The binder covered a mixed surface of strand, helix and loop on the site-specific recombinase XerC from Mycobacterium, where exposed nonpolar side chains lay among polar and charged ones.

Target sequence: MLVPEESRIAAAQSYIDALVSHDGDSVPFAARCTRVEQGIKNGFSGNHLRRSMNRGPQYRFLVDTTPPDYRVDGDLVHAAYTVLTKAAFGARRLAARVNETFVIPGESSSGKAEIHHIKVRFQPFIQQRR

The starting design was a minibinder of 72 residues that met this surface with two helices.

Starting sequence: KKKKINEDDDEELEAAHDAMNEVFEKALDAVADDDDDDDDDGDVSDDEKEKLTVVYVLFRYLQTIVLKALQQ

A model of the two together, with the target as the first chain:
């Protein structure tokens, strides 16, 4: 069954929303979903990713994102956005430019979007708050 | 001897990641509990923000190194 492109973008958006809301249960991870960050595998299953987003202390530092720019290429959904953190020194705060690729197949037996793999690269930068 | 079977390695990596997150959580909670500095701004103090930032950066760095080493 075909999976609509809007549903695949919505699945990716639900993941990016959960970075800030910490509601990993709302994200349609496939059971065997994996994650690679900066070339290092750090997500090992759908259940592990949910636990990490729900309780992971690294996500407690993420406070906001800009709206992502999406591009779809076959089974890939690419998202580009900025994430803001509460890691700060005076008037300066740590942020990151994020380029993230989701494997969300355009066909599935259910017709529903599922995330099967996440690859992320980010570039930290210092943001002046005023 | 090199391991060629990834499934058992992933299970160990997952357990290591879970364990590191628990240590990280406790470290952040310990610094947040140490927030009895007398600061006038009424919000999270600059000292607490700096302590939390240092713990976050160091732990993210250590987590990356440990996972990288375990994946070799």
């Amino acid at each position: 069954m075909l999976v609509p492109e809007e549903s695949r973008i919505a699945a990716a958006q639900s993941y990016i929303d959960a970075l800030v809301s910490h509601d990993g249960d709302s994200v349609p991870f496939a059971a065997r979903c994996t994650r690679v960050e900066q070339g290092i595998k750090n997500g090992f299953s759908g259940n592990h990713l949910r636990r990490s987003m729900n309780r992971g202390p690294q996500y407690r530092f993420l406070v906001d994102t800009t709206p992502p720019d999406y591009r779809v290429d076959g089974d890939l959904v690419h998202a580009a956005y900025t994430v803001l953190t509460k890691a700060a020194f005076g008037a300066r705060r740590l942020a990151a430019r994020v380029n993230e690729t989701f494997v969300i197949p355009g066909e599935s037996s259910s017709g529903k979007a599922e995330i099967h793999h996440i690859k992320v690269r980010f570039q930290p930068f210092i943001q002046q708050r005023r | 001897k090199k391991k060629k079977i990834n499934e058992d390695d992933d299970e160990e990596l997952e357990a290591a990641h879970d364990a590191m997150n628990e240590v990280f959580e406790k470290a952040l909670d310990a610094v947040a509990d140490d927030d009895d500095d007398d600061d006038d701004d009424g919000d999270v103090s600059d000292d607490e923000k700096e302590k939390l930032t240092v713990v976050y950066v160091l732990f993210r760095y250590l987590q990356t190194i440990v996972l990288k080493a375990l994946q070799q």

All structures and effects on binding were computed rather than measured. Each trial made three swaps in the running best. Swapped residues always belonged to the binder, and the partners they touched to the target.

Trial 1 made F24→Y/K49→R/L67→N. F24 had rested on target P57 and Q58, K49 lay near the like charge of R129, and L67 touched N42. The variant was predicted to bind worse, and the starting design stayed. No reliable pose emerged, although making two nonpolar contacts more polar may have cost packing.

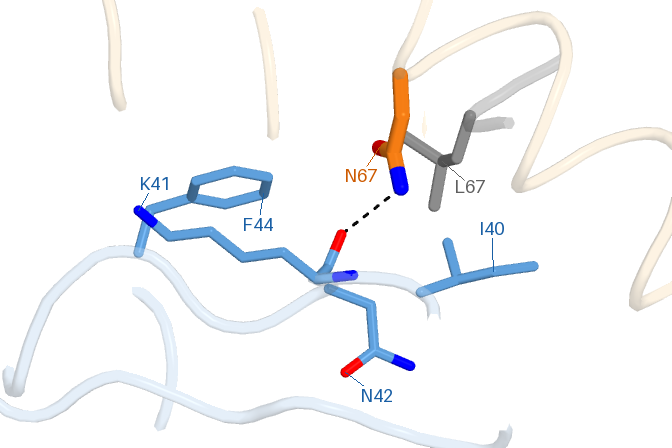
L67→N is shown near target I40, K41, N42 and F44, with the old side chain gray, the new one orange and target residues blue. Dashes in these pictures mark polar contacts in a single prediction; a bond that most other predictions lack is treated as absent in the text.

Trial 2 tried L13→Y/E14→G/Y56→R. L13 and E14 had shared target F44, E14 also touched H48 and paired with R51, and Y56 lay against Q58 and F61. Predicted affinity was lower, and the swaps were dropped. The pose was uncertain, but glycine could not keep the salt bridge and may have loosened the first helix.

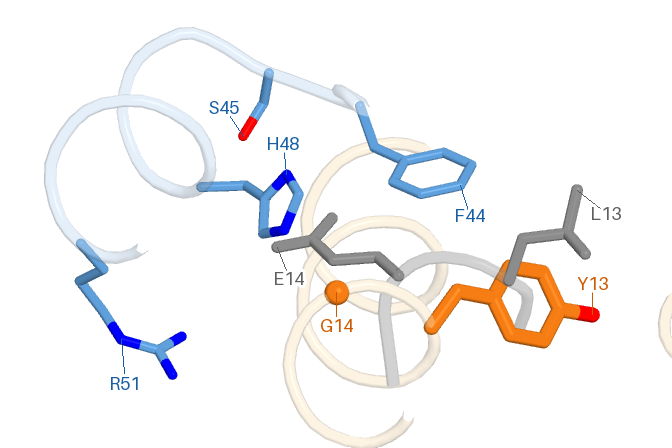
E14→G and L13→Y are shown beside target F44, H48 and R51.

Trial 3 introduced K2→V/L13→S/T64→Q. K2, in a loop, had no lasting partner, L13 touched target F44, and T64 grazed I40. The set was expected to help and became the running best. S13 still touched F44, while Q64 settled against I40, perhaps through its longer reach. Binder D18 gained a hydrogen bond to target H48, and binder K49 replaced T53 in bonding to the target's A88 backbone.

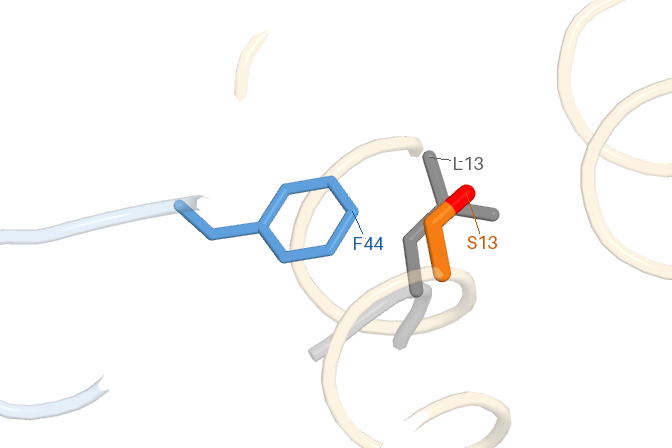
L13→S is shown next to target F44.

Trial 4 made F24→D/E25→D/K49→E. F24 had covered target P57 and Q58, E25 touched P57, and K49 met F89 and the A88 backbone. These swaps were predicted to weaken binding greatly and were discarded. The variant could not be placed with confidence. Carboxylates were probably poor substitutes for a packing ring and a hydrogen bond donor.

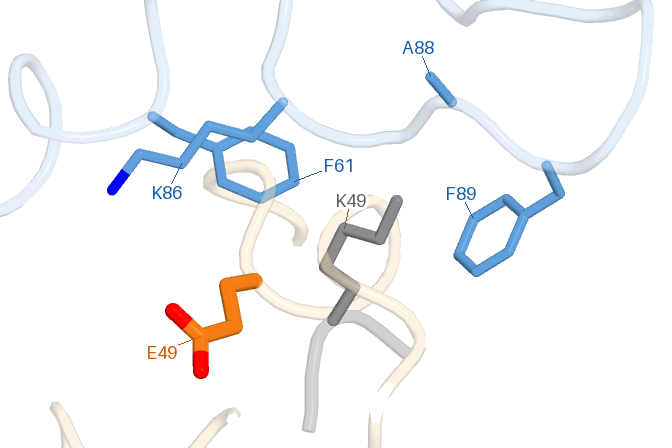
K49→E is overlaid on the earlier pose near target K86, A88 and F89.

Trial 5 combined E7→K/F24→N/R60→N. E7 had no steady contact, F24 sat on target P57 and Q58, and binder R60 formed a salt bridge with E37. Predicted affinity was far lower, so the running best stood. No dependable pose was found, but short amides plausibly gave up both nonpolar cover and the charge pair.

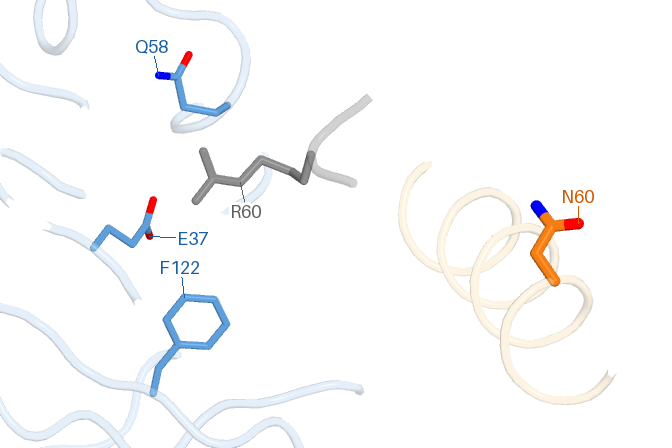
Binder R60→N is overlaid on the earlier pose near target E37, Q58 and F122.

Trial 6 tested H17→Y/T53→V/R60→Y. H17 had packed and hydrogen bonded with target H48, T53 touched F61 and A87, and binder R60 paired with E37. The variant was predicted to bind better and was carried forward. Y17 spanned target N42, F44 and H48 and hydrogen bonded to Q58, V53 touched F61, and Y60 lay against E37 and F122. Binder E25 also paired with target R60. Broader aromatic packing may have outweighed the lost bridge, though no swap was tested alone.

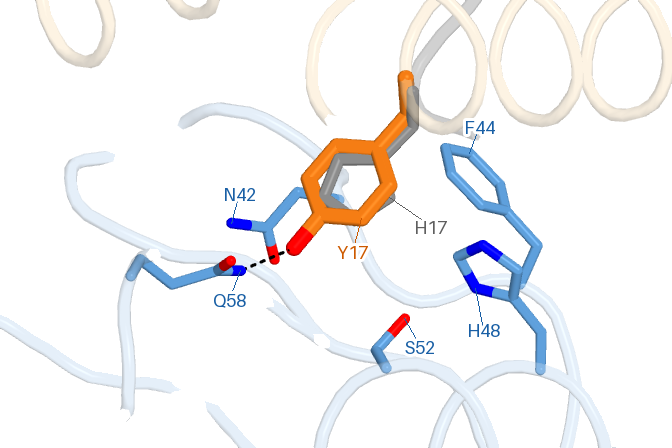
H17→Y is shown among target N42, F44, H48 and Q58.

Trial 7 made E14→L/D36→L/Q64→N. E14 had touched target F44 and H48 and paired with R51, loop residue D36 had no stable partner, and Q64 met I40. The set was expected to hurt badly and was dropped. Its contacts were unresolved, but leucine could not pair with arginine, and asparagine may have fallen short of I40.

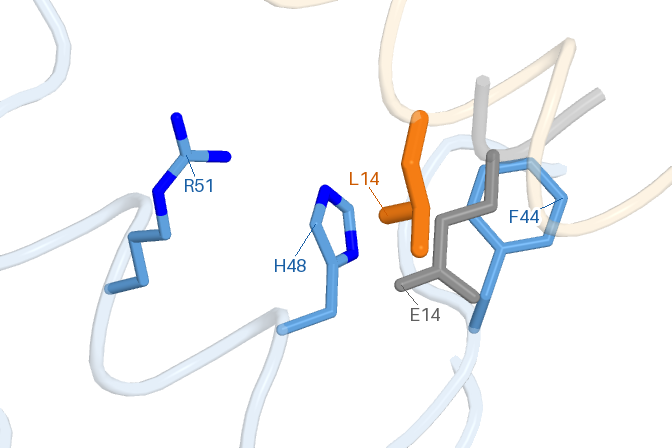
E14→L is shown beside target F44, H48 and R51.

Trial 8 tried F24→L/E48→A/K68→R. F24 had rested on target P57 and Q58, E48 lacked a steady contact, and K68 touched I40. Predicted affinity was higher, making this the running best. L24 and R68 kept the same partners, while binder V53 gained target F89 and binder L67 lost target N42. These small shifts did not clearly explain the gain.

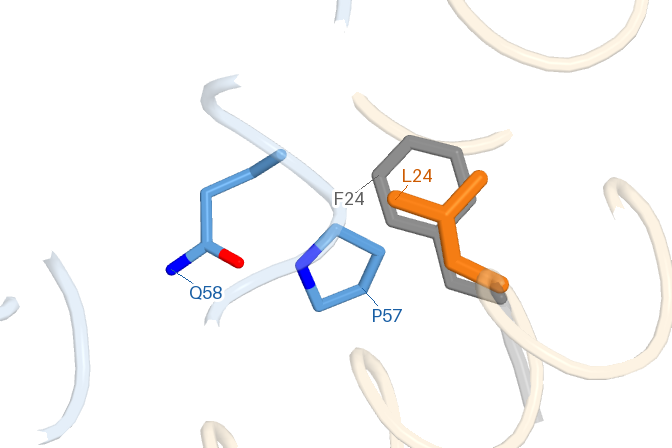
F24→L is shown against target P57 and Q58.

Trial 9 introduced N21→Y/V53→F/Y60→N. N21 had touched target P57, V53 met F89, and Y60 lay on E37 and F122. The variant was predicted to bind far worse and was set aside. With no trustworthy pose, one could only infer that the new rings crowded the interface or that removing the old one cost packing.

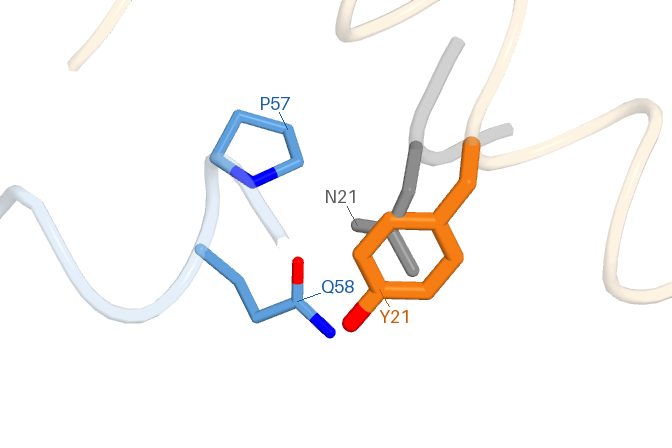
N21→Y is overlaid on the earlier pose near target P57 and Q58.

Trial 10 combined D10→Q/E14→L/Y60→E. D10 had paired with target K41 and touched F44, E14 met F44 and H48, and Y60 covered E37 and F122. Predicted affinity was much lower, and nothing was kept. The placement was uncertain, but losing a salt bridge and setting an acid near target E37 were both plausible costs.

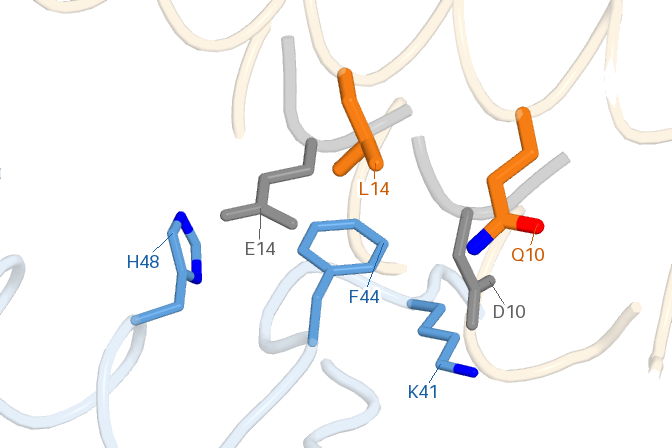
E14→L and D10→Q are overlaid on the earlier pose near target K41, F44 and H48.

Trial 11 tested D10→F/D18→Y/L24→W. D10 had paired with target K41, D18 bonded to H48 and paired with R51, and L24 touched P57 and Q58. The swaps were predicted to weaken binding sharply and were discarded. No clear pose emerged. Bulky rings probably made poor replacements for small acids facing basic residues.

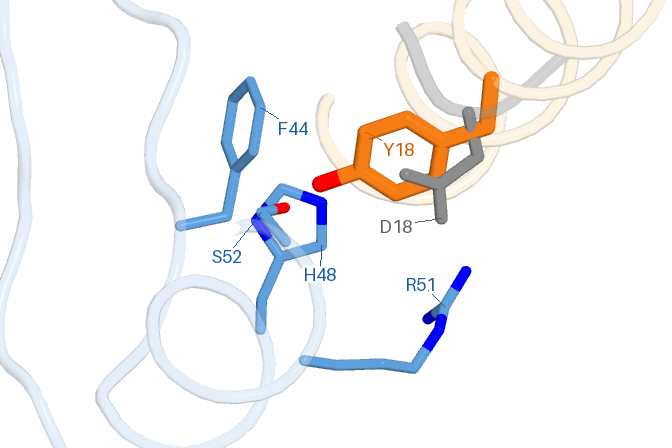
D18→Y is overlaid on the earlier pose near target F44, H48 and R51.

Trial 12 made L24→I/Y56→I/Q64→A. L24 had met target P57 and Q58, Y56 lay on Q58 and F61 and bonded to the P57 backbone, and Q64 touched I40. The set was expected to hurt greatly, leaving the running best unchanged. Its pose was unreliable, but isoleucine lacked tyrosine's ring and hydroxyl, and alanine likely could not reach I40.

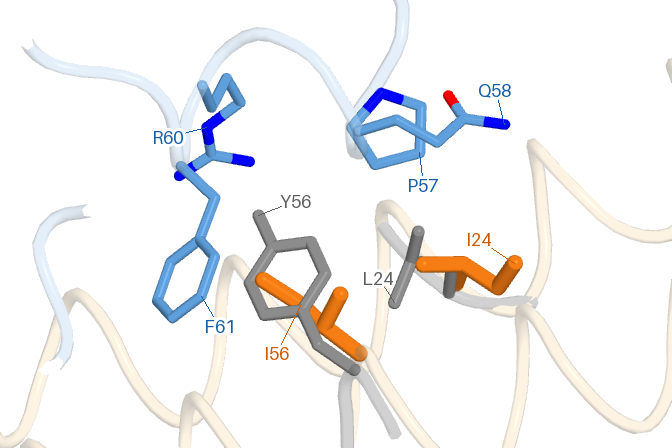
Y56→I and L24→I are shown around target P57, Q58 and F61.

Trial 13 tried D10→G/Y17→I/Q64→K. D10 had paired with target K41, Y17 touched N42 and H48 and bonded to Q58, and Q64 met I40. The variant was predicted to bind much worse and was dropped. New contacts could not be assigned, though removing a salt bridge and a hydrogen bond together was a likely cause.

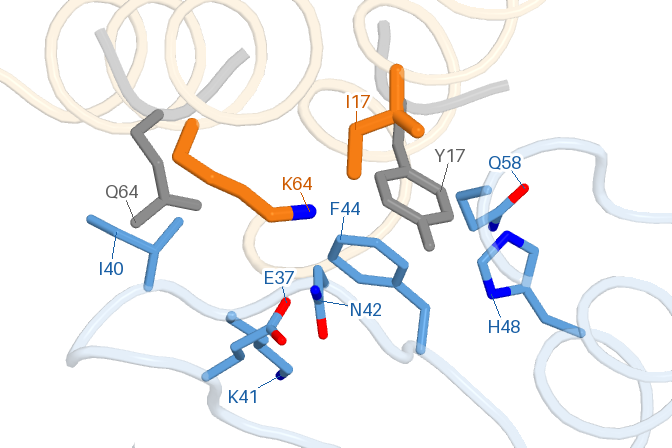
Y17→I and Q64→K are overlaid on the earlier pose near target I40, N42, H48 and Q58.

Trial 14 combined I5→L/N21→D/E50→L. I5 had brushed target K41, N21 touched P57, and E50 lay against F89. Predicted affinity was lower, so the running best stood. L5 had no lasting contact, D21 kept P57, and L50 only grazed F89. Binder Y17 and Y60 gained hydrogen bonds to target S52 and E37, but binder D18 lost its bond to target H48. Looser packing or a partly buried charge at position 21 may have tipped the balance.

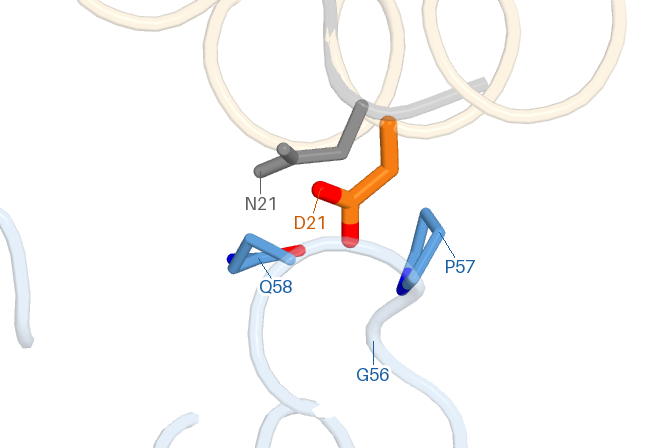
N21→D is shown beside target G56, P57 and Q58.

Trial 15 introduced N21→S/K26→R/A69→K. N21 had rested on target P57, while the other two had no steady partners. The swaps were predicted to strengthen binding and were kept. S21 held P57 and added a hydrogen bond to Q58, while R26 and K69 made no lasting contacts. Binder Y17 and L52 gained packing on target Q58 and F61, although binder D18 and Y60 lost target R51 and E37. The small serine may have allowed a closer fit.

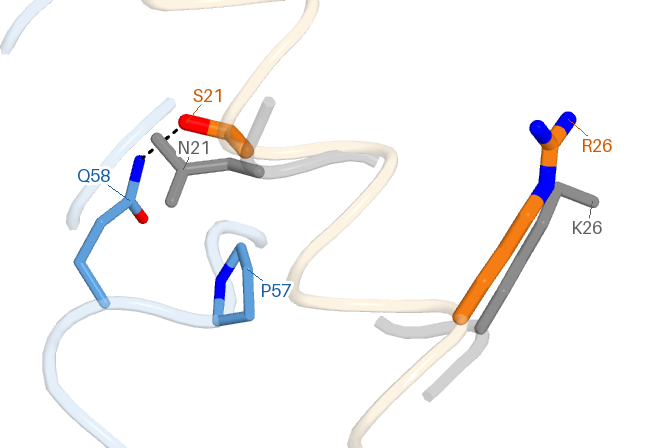
N21→S and K26→R are shown with target P57 and Q58.

Trial 16 tested L24→T/E25→S/L52→E. L24 and E25 had touched target P57, E25 also paired with target R60, and L52 met F61. Predicted affinity was far lower, and the set was rejected. T24 kept P57, S25 only skimmed the surface, and E52 paired with target K86, while binder S21 lost its bond to target Q58. The new salt bridge apparently could not repay the lost contacts.

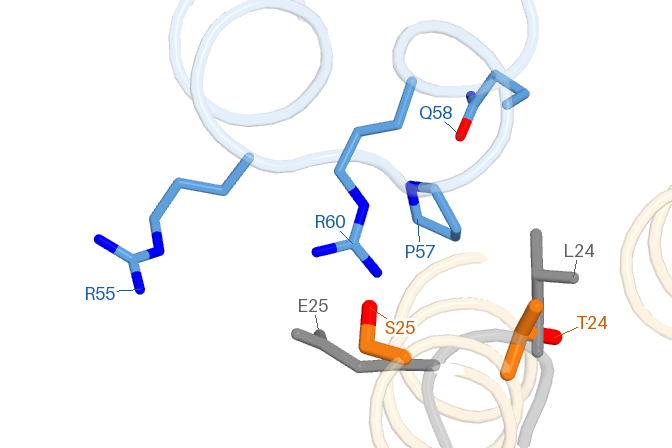
E25→S and L24→T are shown near target R55, P57, Q58 and R60.

The overall best came from trial 15. It carried the swaps of trials 3, 6, 8 and 15 and was predicted to bind far better than the start, with a confidently modelled interface.

Final sequence: KVKKINEDDDEESEAAYDAMSEVLERALDAVADDDDDDDDDGDVSDDAKEKLVVVYVLFYYLQQIVLRKLQQ

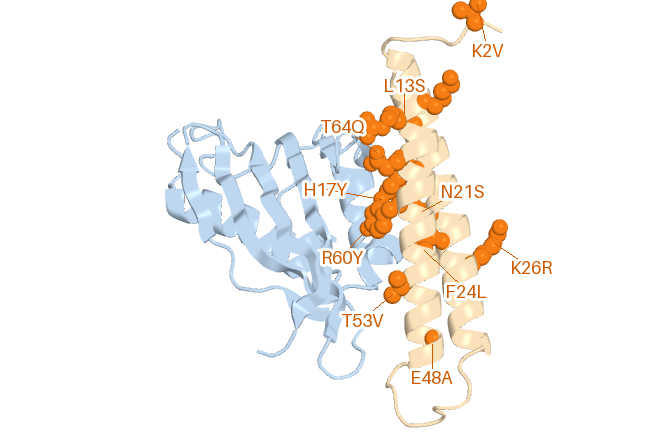
The final complex is shown with the target pale blue, the binder pale orange and side chains that differ from the start as orange spheres.

On the binder's first helix, the predictions favored acids at 10, 14, 18 and 25, facing target K41, R51, H48 and R60 respectively. They also favored tyrosine at 17 across target F44 and H48, serine at 21 bonding to target Q58, and leucine at 24 on target P57. On the second helix, the favored design set K49 and E50 against the target loop around F89, L52 and Y56 on target F61, and Q64 and R68 on target I40.

The predictions disfavored sets that removed those acids, shortened position 64, put tyrosine or aspartate at 21, or placed asparagine or glutamate at binder position 60. At 24, only phenylalanine and leucine appeared in retained designs. Because the swaps always came in groups, each preference remained an inference about a position rather than an isolated effect.